An antibody Fv against a Shewanella STAS domain-containing protein

The binder covers a largely nonpolar surface of a STAS domain-containing protein from Shewanella, where helical side chains meet a loop near the end of the chain. All structures here are models, and every outcome is a prediction drawn from them, not a measurement.

Target sequence: MSKDAIGFGSELTIRNIQDAHHLLSDKLHQNQPLVLDLSGLIKADTAGAQLLFLTYLHCQQQAIPLHWLGTSPELAGQLAALGIMIPGLGSEQ

Starting Fv: VH: QVQLQESGPGLVKPSETLSLTCTVSGGSVSLNDRSWIRQPPGKGLEWIGYISPSGSTNYNPSLKSRVTISVDTAKNQFSLNLNSVTAADTAVYYCARGAIILYPTKILQSALDVWGQGTPVTVSS VL: DIVMTQSPLSLPVTPGEPASMSCRSSQSLVDSEGVNLLDWYLQKPGQSPQLLIYLASFRVSGVSDRFSGSGSGTNFTLKISRVEAEDVGVYYCMQSFQSTYTFGPGTKVDIK

Folding the sequences together gives this model.
Amino acid sequence: MSKDAIGFGSELTIRNIQDAHHLLSDKLHQNQPLVLDLSGLIKADTAGAQLLFLTYLHCQQQAIPLHWLGTSPELAGQLAALGIMIPGLGSEQ
Amino acid sequence: QVQLQESGPGLVKPSETLSLTCTVSGGSVSLNDRSWIRQPPGKGLEWIGYISPSGSTNYNPSLKSRVTISVDTAKNQFSLNLNSVTAADTAVYYCARGAIILYPTKILQSALDVWGQGTPVTVSS
Amino acid sequence: DIVMTQSPLSLPVTPGEPASMSCRSSQSLVDSEGVNLLDWYLQKPGQSPQLLIYLASFRVSGVSDRFSGSGSGTNFTLKISRVEAEDVGVYYCMQSFQSTYTFGPGTKVDIK
């Protein structure tokens, strides 16, 4: 499972959002469980947070199992500004 | 940054309707569950009810017969009407946002992560 | 209806020392997936409540790691590892297991 995880490197922002979107779209077309490795994200903006949220909504609507790994305080902060929380994303439990 | 601001009359006569509005800025009123909470002087918090993005409502059973919560998406606002008020309805009234919690298998919205500053309402004859 | 209780109702504290408070519910707050539907709020003097902890144990982004929540079922604890002056206020727990939410009566934290 973890070696099939999708990572975005150190940032998920408007600067790399098209690459991130293409990577996610290719995986979602396979209609198989999706694992997102969010560890190592030290930079995120609203576009990155919105992409993650929309990916979650798509998976919910299509009954695609979605899991995530790691923590990202910066992404957690951006999601929180949108009124969205992922348990454990801001810090280790 | 999302901000919530309550507005409405601070003084309401007994038997009349208390009407409050919460204005949402920095975000959309249609994205999250929206709650009203009150706090009588010197007392604790009492949850009044919420409205969901779909328009579904849930109300505190003790207030349910008198409460209506509604949304005006064009004005980016949501509102509280409390009918037939008495002195027991004197309180500070808060509006709040339900955070969207993405648990792996479901969405939860019960946690109130952003609150307005509160507006005092006195019911006096 | 779920009854929420908190103890102590008044908690005098000394800056720099730990503090602990509890919240209890008349029935289990655990859902079918093992999630504890209990949140913690702080209302500082003259301010609106602010969310500290959700789902019993998760800190809101930006809340100090001096705060920690624990517990399950009917018995929950909020701890402050080192009290600071800005921690003064009333701490409320809230259940959301039912579709209609209930706050506890609050624990008032004050400096000795």

Numbering is sequential along each chain. Initially, the heavy-chain CDR-H3 loop pairs its backbone with the target's Gly83 and Met85 and lays side chains against Phe53, Tyr56, Ile84 and Ile86. The light chain covers the target's Met85, Pro87, Gly88 and Gln93. Each mutant is compared with the template, the best design up to that point.

1. Heavy-chain Y103N with light-chain S57N and R59F leaves predicted binding essentially unchanged, and the template stays. Heavy-chain residue 103 hydrogen-bonds to the target's Tyr56 through its backbone, which asparagine does as readily as tyrosine. Light-chain Asn57 only grazes the target's Gln93, as serine did, while Phe59 takes over packing against that glutamine from Phe58.

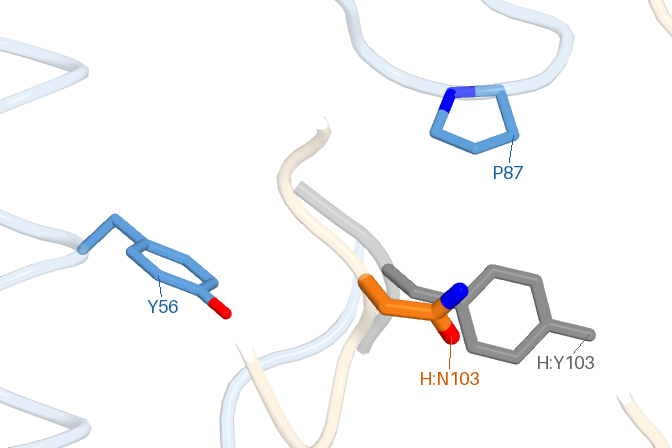
Heavy-chain Y103N beside target Tyr56 and Pro87, with the old side chain gray, the new one orange and target residues blue. Each close-up shows one of several predicted models, with close polar atoms joined by dashes; the text follows the consensus of the predictions, so the two can differ.

2. With heavy-chain L31D and P104L, predicted binding is greatly reduced, and both are discarded. In the template, heavy-chain Leu31 brushes the target's Leu82, and Pro104 brushes its Tyr56, Leu66 and Trp68. The mutant has no reliable placement on the target. A charge near Leu82 or an altered loop shape could be responsible, but the changes are not tested separately.

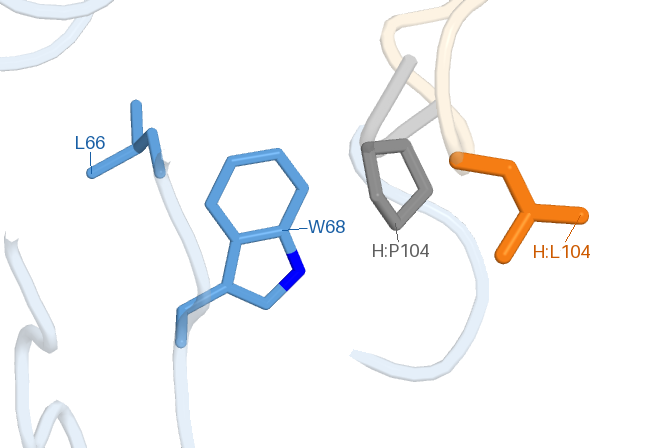
Heavy-chain P104L, superposed on the template's pose, near target Leu66 and Trp68.

3. Heavy-chain P104E comes out ahead in the prediction and becomes the template. Where proline made only glancing contact, glutamate hydrogen-bonds to the target's His67. The gain may reflect this polar partner, the release of proline's constraint on the backbone, or both.

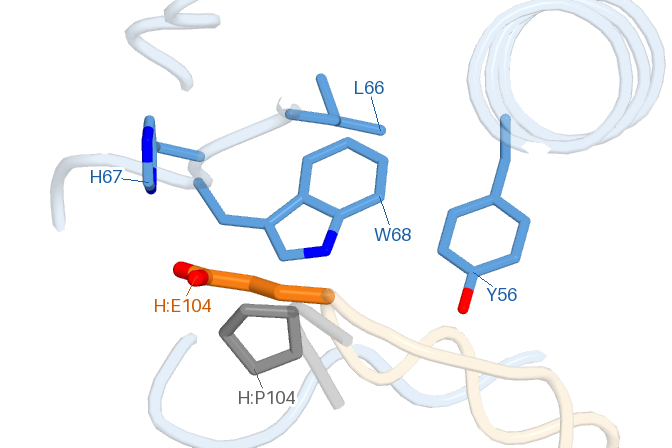
Heavy-chain P104E among target Tyr56, Leu66, His67 and Trp68.

4. Predicted binding is weaker for heavy-chain K106L with light-chain F58Y, so neither is kept. Heavy-chain Leu106 retains the backbone bond to the target's Tyr56, and light-chain Tyr58 adds Gln93 to its packing on Pro87 and Gly88. Elsewhere in the heavy chain, Glu104 gives up the target's His67 and replaces Tyr103 as a backbone partner of Tyr56, while Asn32 bonds to the Gly83 backbone. The loop tip appears to shift unfavorably.

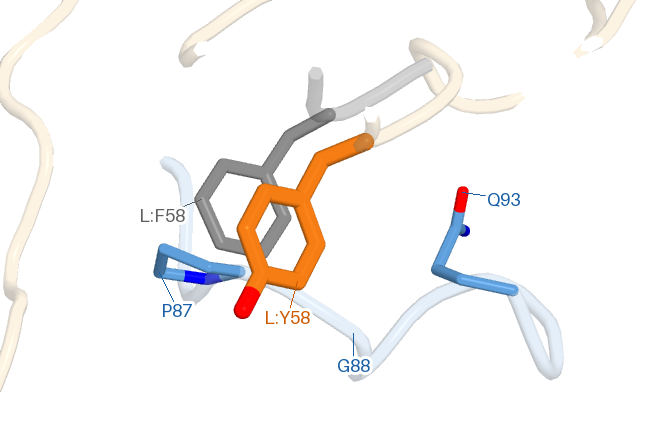
Light-chain F58Y beside target Pro87, Gly88 and Gln93.

5. Heavy-chain K106L alone also scores below the template and is set aside. Its backbone bond to the target's Tyr56 persists, and heavy-chain Asn32 and Glu104 again gain bonds to Gly83 and Tyr56, respectively. The Glu104 bond to the target's His67 again disappears, suggesting that lysine helps position this version of the loop.

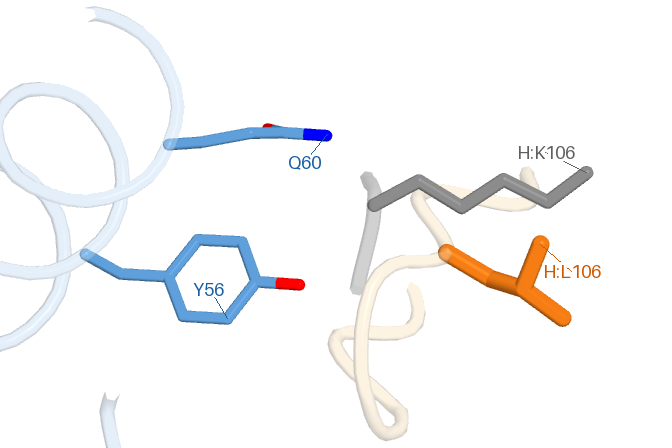
Heavy-chain K106L near target Tyr56 and Gln60.

6. Heavy-chain S52D makes no appreciable difference to predicted binding and is not retained. Neither serine nor aspartate at this CDR-H2 position touches the target consistently, so the added charge has no evident partner there.

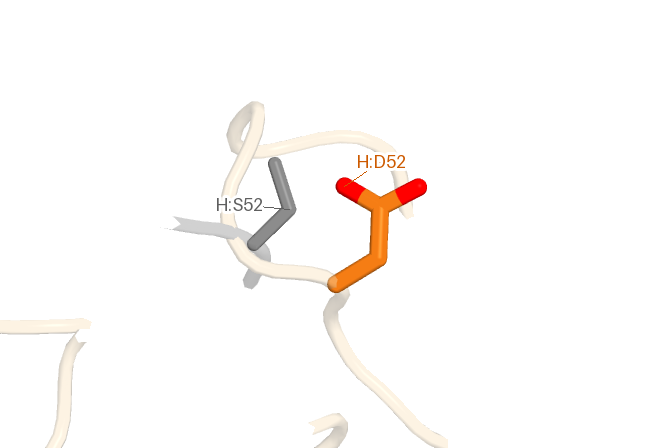
Heavy-chain S52D, with no target residue close enough to draw.

7. Combining heavy-chain S52D and K106L with light-chain F58Y makes the modelled interface deteriorate, and the template stands. Heavy-chain Asp52 remains away from the target, and light-chain Tyr58 again reaches its Gln93. As in mutant 4, heavy-chain Glu104 loses the target's His67 and displaces Tyr103 in bonding to Tyr56. The distant aspartate does not offset the other changes.

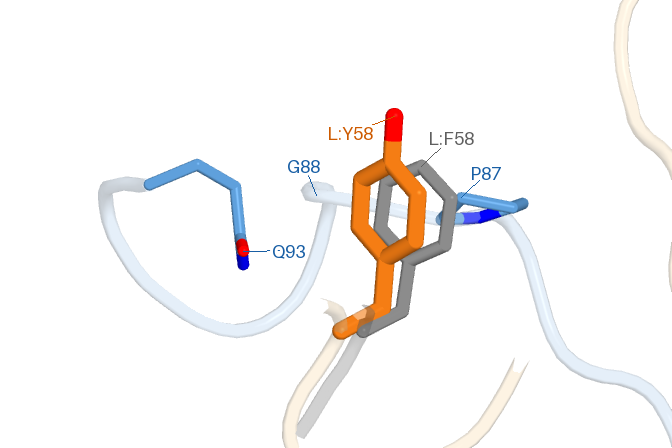
Light-chain F58Y against target Pro87, Gly88 and Gln93.

8. For heavy-chain T105G with K106L, predicted binding is improved, and both enter the template. The backbone of heavy-chain Thr105 bonded to the target's Gln60, whereas that of Gly105 joins Leu106 in bonding to Tyr56. Heavy-chain Arg97 now packs against the target's Gly83 and Asn32 bonds to its backbone, although Glu104 loses His67. Since K106L alone fell behind, glycine makes the difference in this pairing, perhaps by allowing a turn that threonine resists.

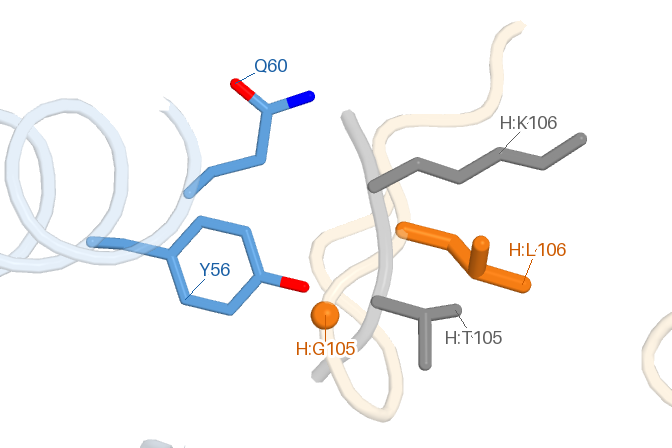
Heavy-chain T105G and K106L beside target Tyr56 and Gln60.

9. Heavy-chain R97H with light-chain F58S falls far behind in the prediction and is dropped. In the template, heavy-chain Arg97 bonds to the backbone of the target's Ala80 and rests on Gly83, while light-chain Phe58 covers Pro87 and Gln93. The mutant's position cannot be modelled with confidence. Histidine lacks arginine's reach and serine lacks phenylalanine's nonpolar face, so either could contribute.

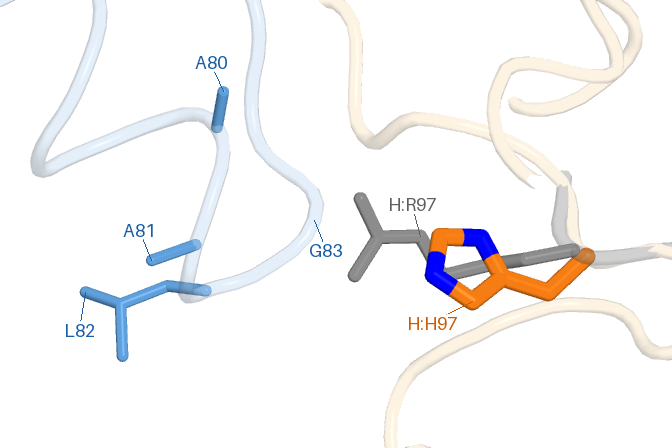
Heavy-chain R97H, superposed on the template's pose, near target Ala80, Ala81, Leu82 and Gly83.

10. Light-chain F58Y by itself gives weaker predicted binding, leaving the template in place. Tyrosine packs on the target's Pro87 and Gln93 just as phenylalanine does, and heavy-chain Gly105 gains a backbone bond to the target's Gln60. These contacts do not explain the decline, though the added hydroxyl finds no hydrogen-bond partner on the target.

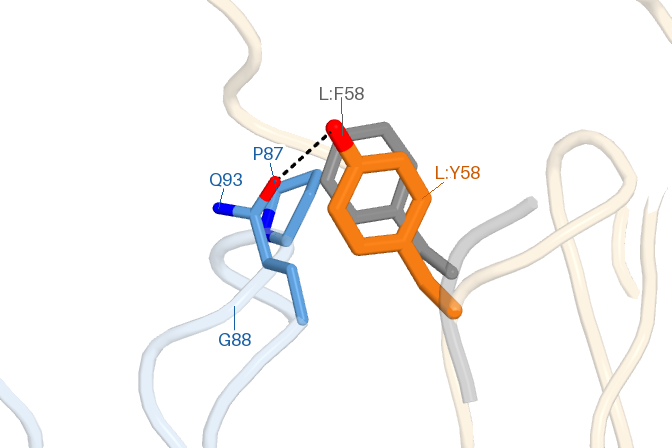
Light-chain F58Y near target Pro87, Gly88 and Gln93.

11. The heavy-chain changes I100Q, L102R and Y103L sharply reduce predicted binding, and none is kept. In the template, heavy-chain Ile100 and Leu102 cover the target's Phe53, Tyr56, Ile84 and Ile86, while Tyr103 lies on Pro87. No dependable complex emerges for the mutant. Polar and charged groups probably suit this hydrophobic patch poorly, though individual effects are unresolved.

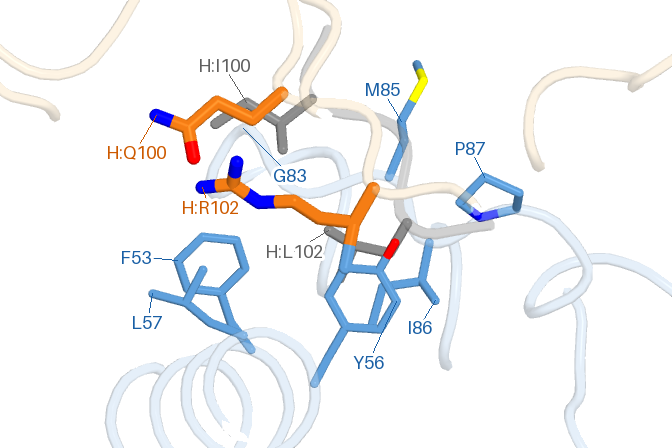
Heavy-chain L102R and I100Q among target Phe53, Tyr56, Leu57, Gly83, Met85, Ile86 and Pro87.

12. Predicted binding is stronger with heavy-chain S52D and S110G plus light-chain D31N, and all three pass into the template. None of these positions makes lasting contact with the target before or after, so the contacts offer no explanation. S52D alone was neutral on an earlier template. An indirect effect on loop shape is possible, but no single change can be credited.

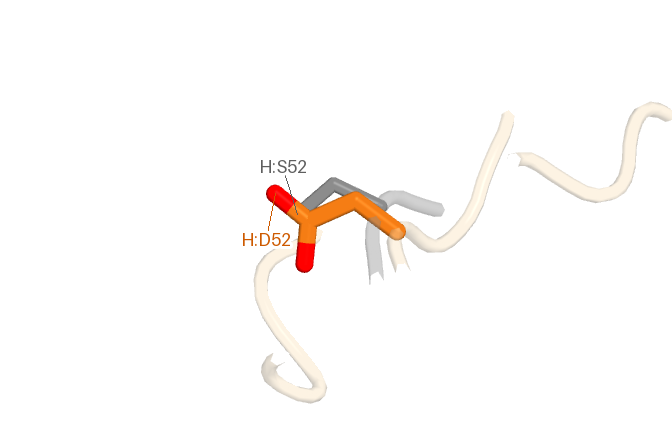
Heavy-chain S52D, with no target residue within drawing distance.

13. Heavy-chain L102D scores far below the template and is rejected. Leucine packs among the target's Phe53, Tyr56, Ile84 and Ile86 while pairing its backbone with Met85. With aspartate, the model finds no convincing binding position, probably because burying a carboxylate among these side chains costs its hydration with little in return.

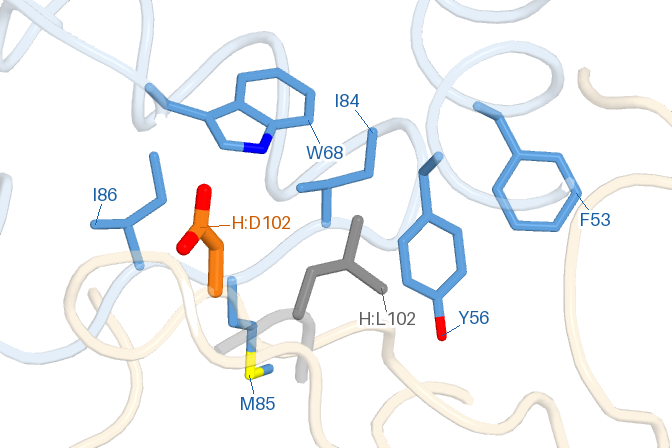
Heavy-chain L102D amid target Phe53, Tyr56, Trp68, Ile84, Met85 and Ile86.

14. With heavy-chain L102F and light-chain S61T, predicted binding is much weaker, and neither is adopted. Here too the placement is uncertain. Light-chain Ser61 only skims the target's Gly90, making the loss of the closely packed heavy-chain Leu102 the likelier cause. Phenylalanine is nonpolar but may be too bulky for this space.

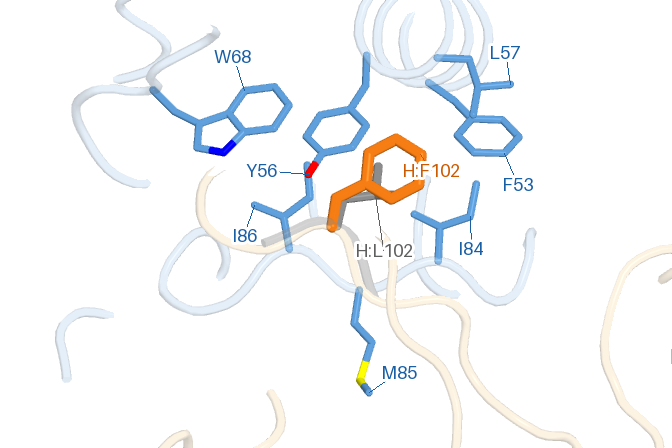
Heavy-chain L102F, superposed on the template's pose, among target Phe53, Tyr56, Leu57, Trp68, Ile84, Met85 and Ile86.

15. Heavy-chain I100L with light-chain F58L comes out about level in the prediction, so the template is retained. Heavy-chain Leu100 preserves the backbone pairing with the target's Gly83 and Met85 and packs on Phe53 as well as Ile84. Light-chain Leu58 keeps the target's Pro87 but loses Gln93. In the heavy chain, Leu31 gains packing on the target's Phe53 and Ile84, Ser28 bonds backbone to backbone with Ala81, and Ile101 leaves Met85. Both leucines seem tolerated, although opposing effects could cancel.

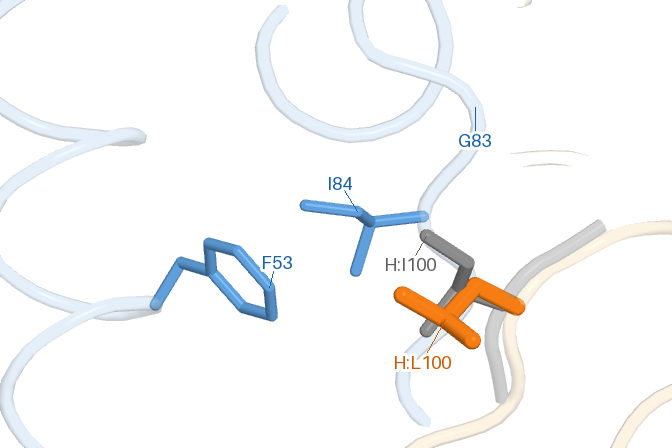
Heavy-chain I100L beside target Phe53, Gly83 and Ile84.

16. The modelled interface deteriorates markedly with heavy-chain L102I, which is not carried forward. Isoleucine keeps the backbone pairing with the target's Met85 and the packing on Phe53, Tyr56 and Ile84, but misses Ile86. Heavy-chain Tyr103 loses its bond to the target's Tyr56, while Gly105 gains one to Gln60. Leucine and isoleucine are isomers, so shape is the likely issue: branching next to the backbone may shorten the reach and disturb the loop.

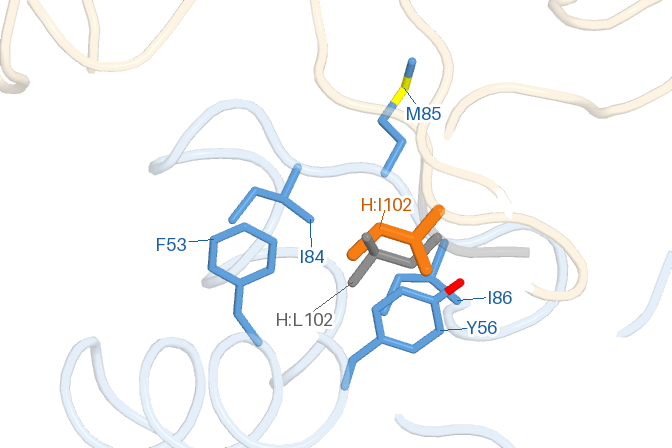
Heavy-chain L102I among target Phe53, Tyr56, Ile84, Met85 and Ile86.

17. Heavy-chain I100R and L102T with light-chain S61A come out far behind in the prediction and are discarded. Backbone pairing survives, and heavy-chain Thr102 even adds a side-chain bond to the backbone of the target's Met85. However, Thr102 loses the target's Ile84 and Ile86, and heavy-chain Arg100 exchanges Ile84 for Phe53. Light-chain Ala61 still just grazes the target's Gly90, and Val60 gains packing on Met85. The extra contacts apparently cannot replace the lost nonpolar packing.

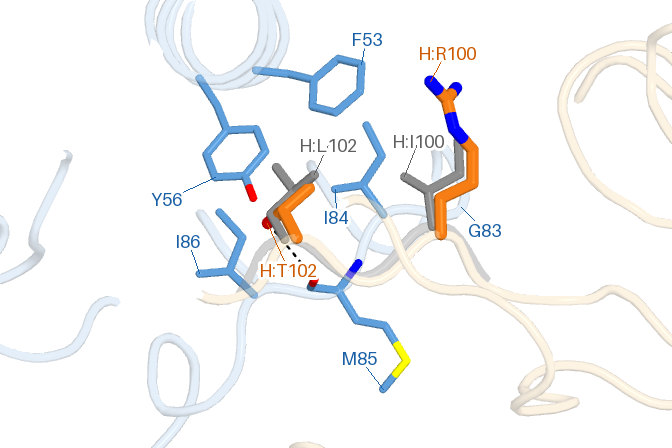
Heavy-chain L102T and I100R near target Phe53, Tyr56, Gly83, Ile84, Met85 and Ile86.

18. After light-chain Y54H, predicted binding is about the same, and the template is kept. The smaller ring at this framework position still packs on the target's Met85 but no longer on Pro87. Light-chain Arg59 gains a bond to the backbone of the target's Gln93, which may compensate.

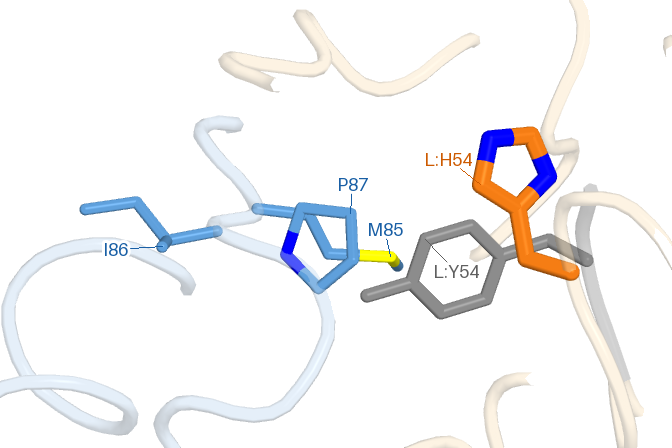
Light-chain Y54H beside target Met85, Ile86 and Pro87.

The best design overall is mutant 12, carrying heavy-chain S52D, P104E, T105G, K106L and S110G and light-chain D31N. Its interface is modelled with confidence, and its predicted binding is much stronger than that of the starting Fv.

Final Fv: VH: QVQLQESGPGLVKPSETLSLTCTVSGGSVSLNDRSWIRQPPGKGLEWIGYIDPSGSTNYNPSLKSRVTISVDTAKNQFSLNLNSVTAADTAVYYCARGAIILYEGLILQGALDVWGQGTPVTVSS VL: DIVMTQSPLSLPVTPGEPASMSCRSSQSLVNSEGVNLLDWYLQKPGQSPQLLIYLASFRVSGVSDRFSGSGSGTNFTLKISRVEAEDVGVYYCMQSFQSTYTFGPGTKVDIK

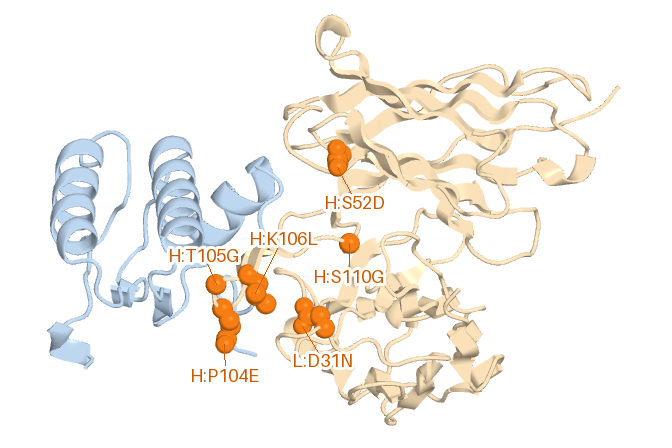
The final complex, with the target pale blue, the binder pale orange and side chains that differ from the start as orange spheres.

The predictions favor a binder whose CDR-H3 backbone pairs with the target's Gly83 and Met85 while filling the patch formed by Phe53, Tyr56, Ile84 and Ile86. Heavy-chain position 102 is the most exacting: leucine is preferred, aspartate and isoleucine each fare far worse, and so do combinations containing phenylalanine, arginine or threonine. Heavy-chain position 100 appears to accept isoleucine or leucine. At the loop tip, heavy-chain Tyr103, Gly105 and Leu106 offer backbone bonds to the target's Tyr56, with Leu106 favored only alongside Gly105. Glutamate is preferred to proline at heavy-chain 104, although its bond to the target's His67 does not persist.

Around this core, the favored design uses heavy-chain Arg97 and Asn32 to bond to the target's backbone at Ala80 and Gly83, and light-chain rings at 54 and 58 to cover Met85 and Pro87. Histidine is tolerated at 54, and phenylalanine is preferred to tyrosine at 58. Above all, the predictions argue against placing charge in the hydrophobic patch or altering the shape of the leucine that fills it.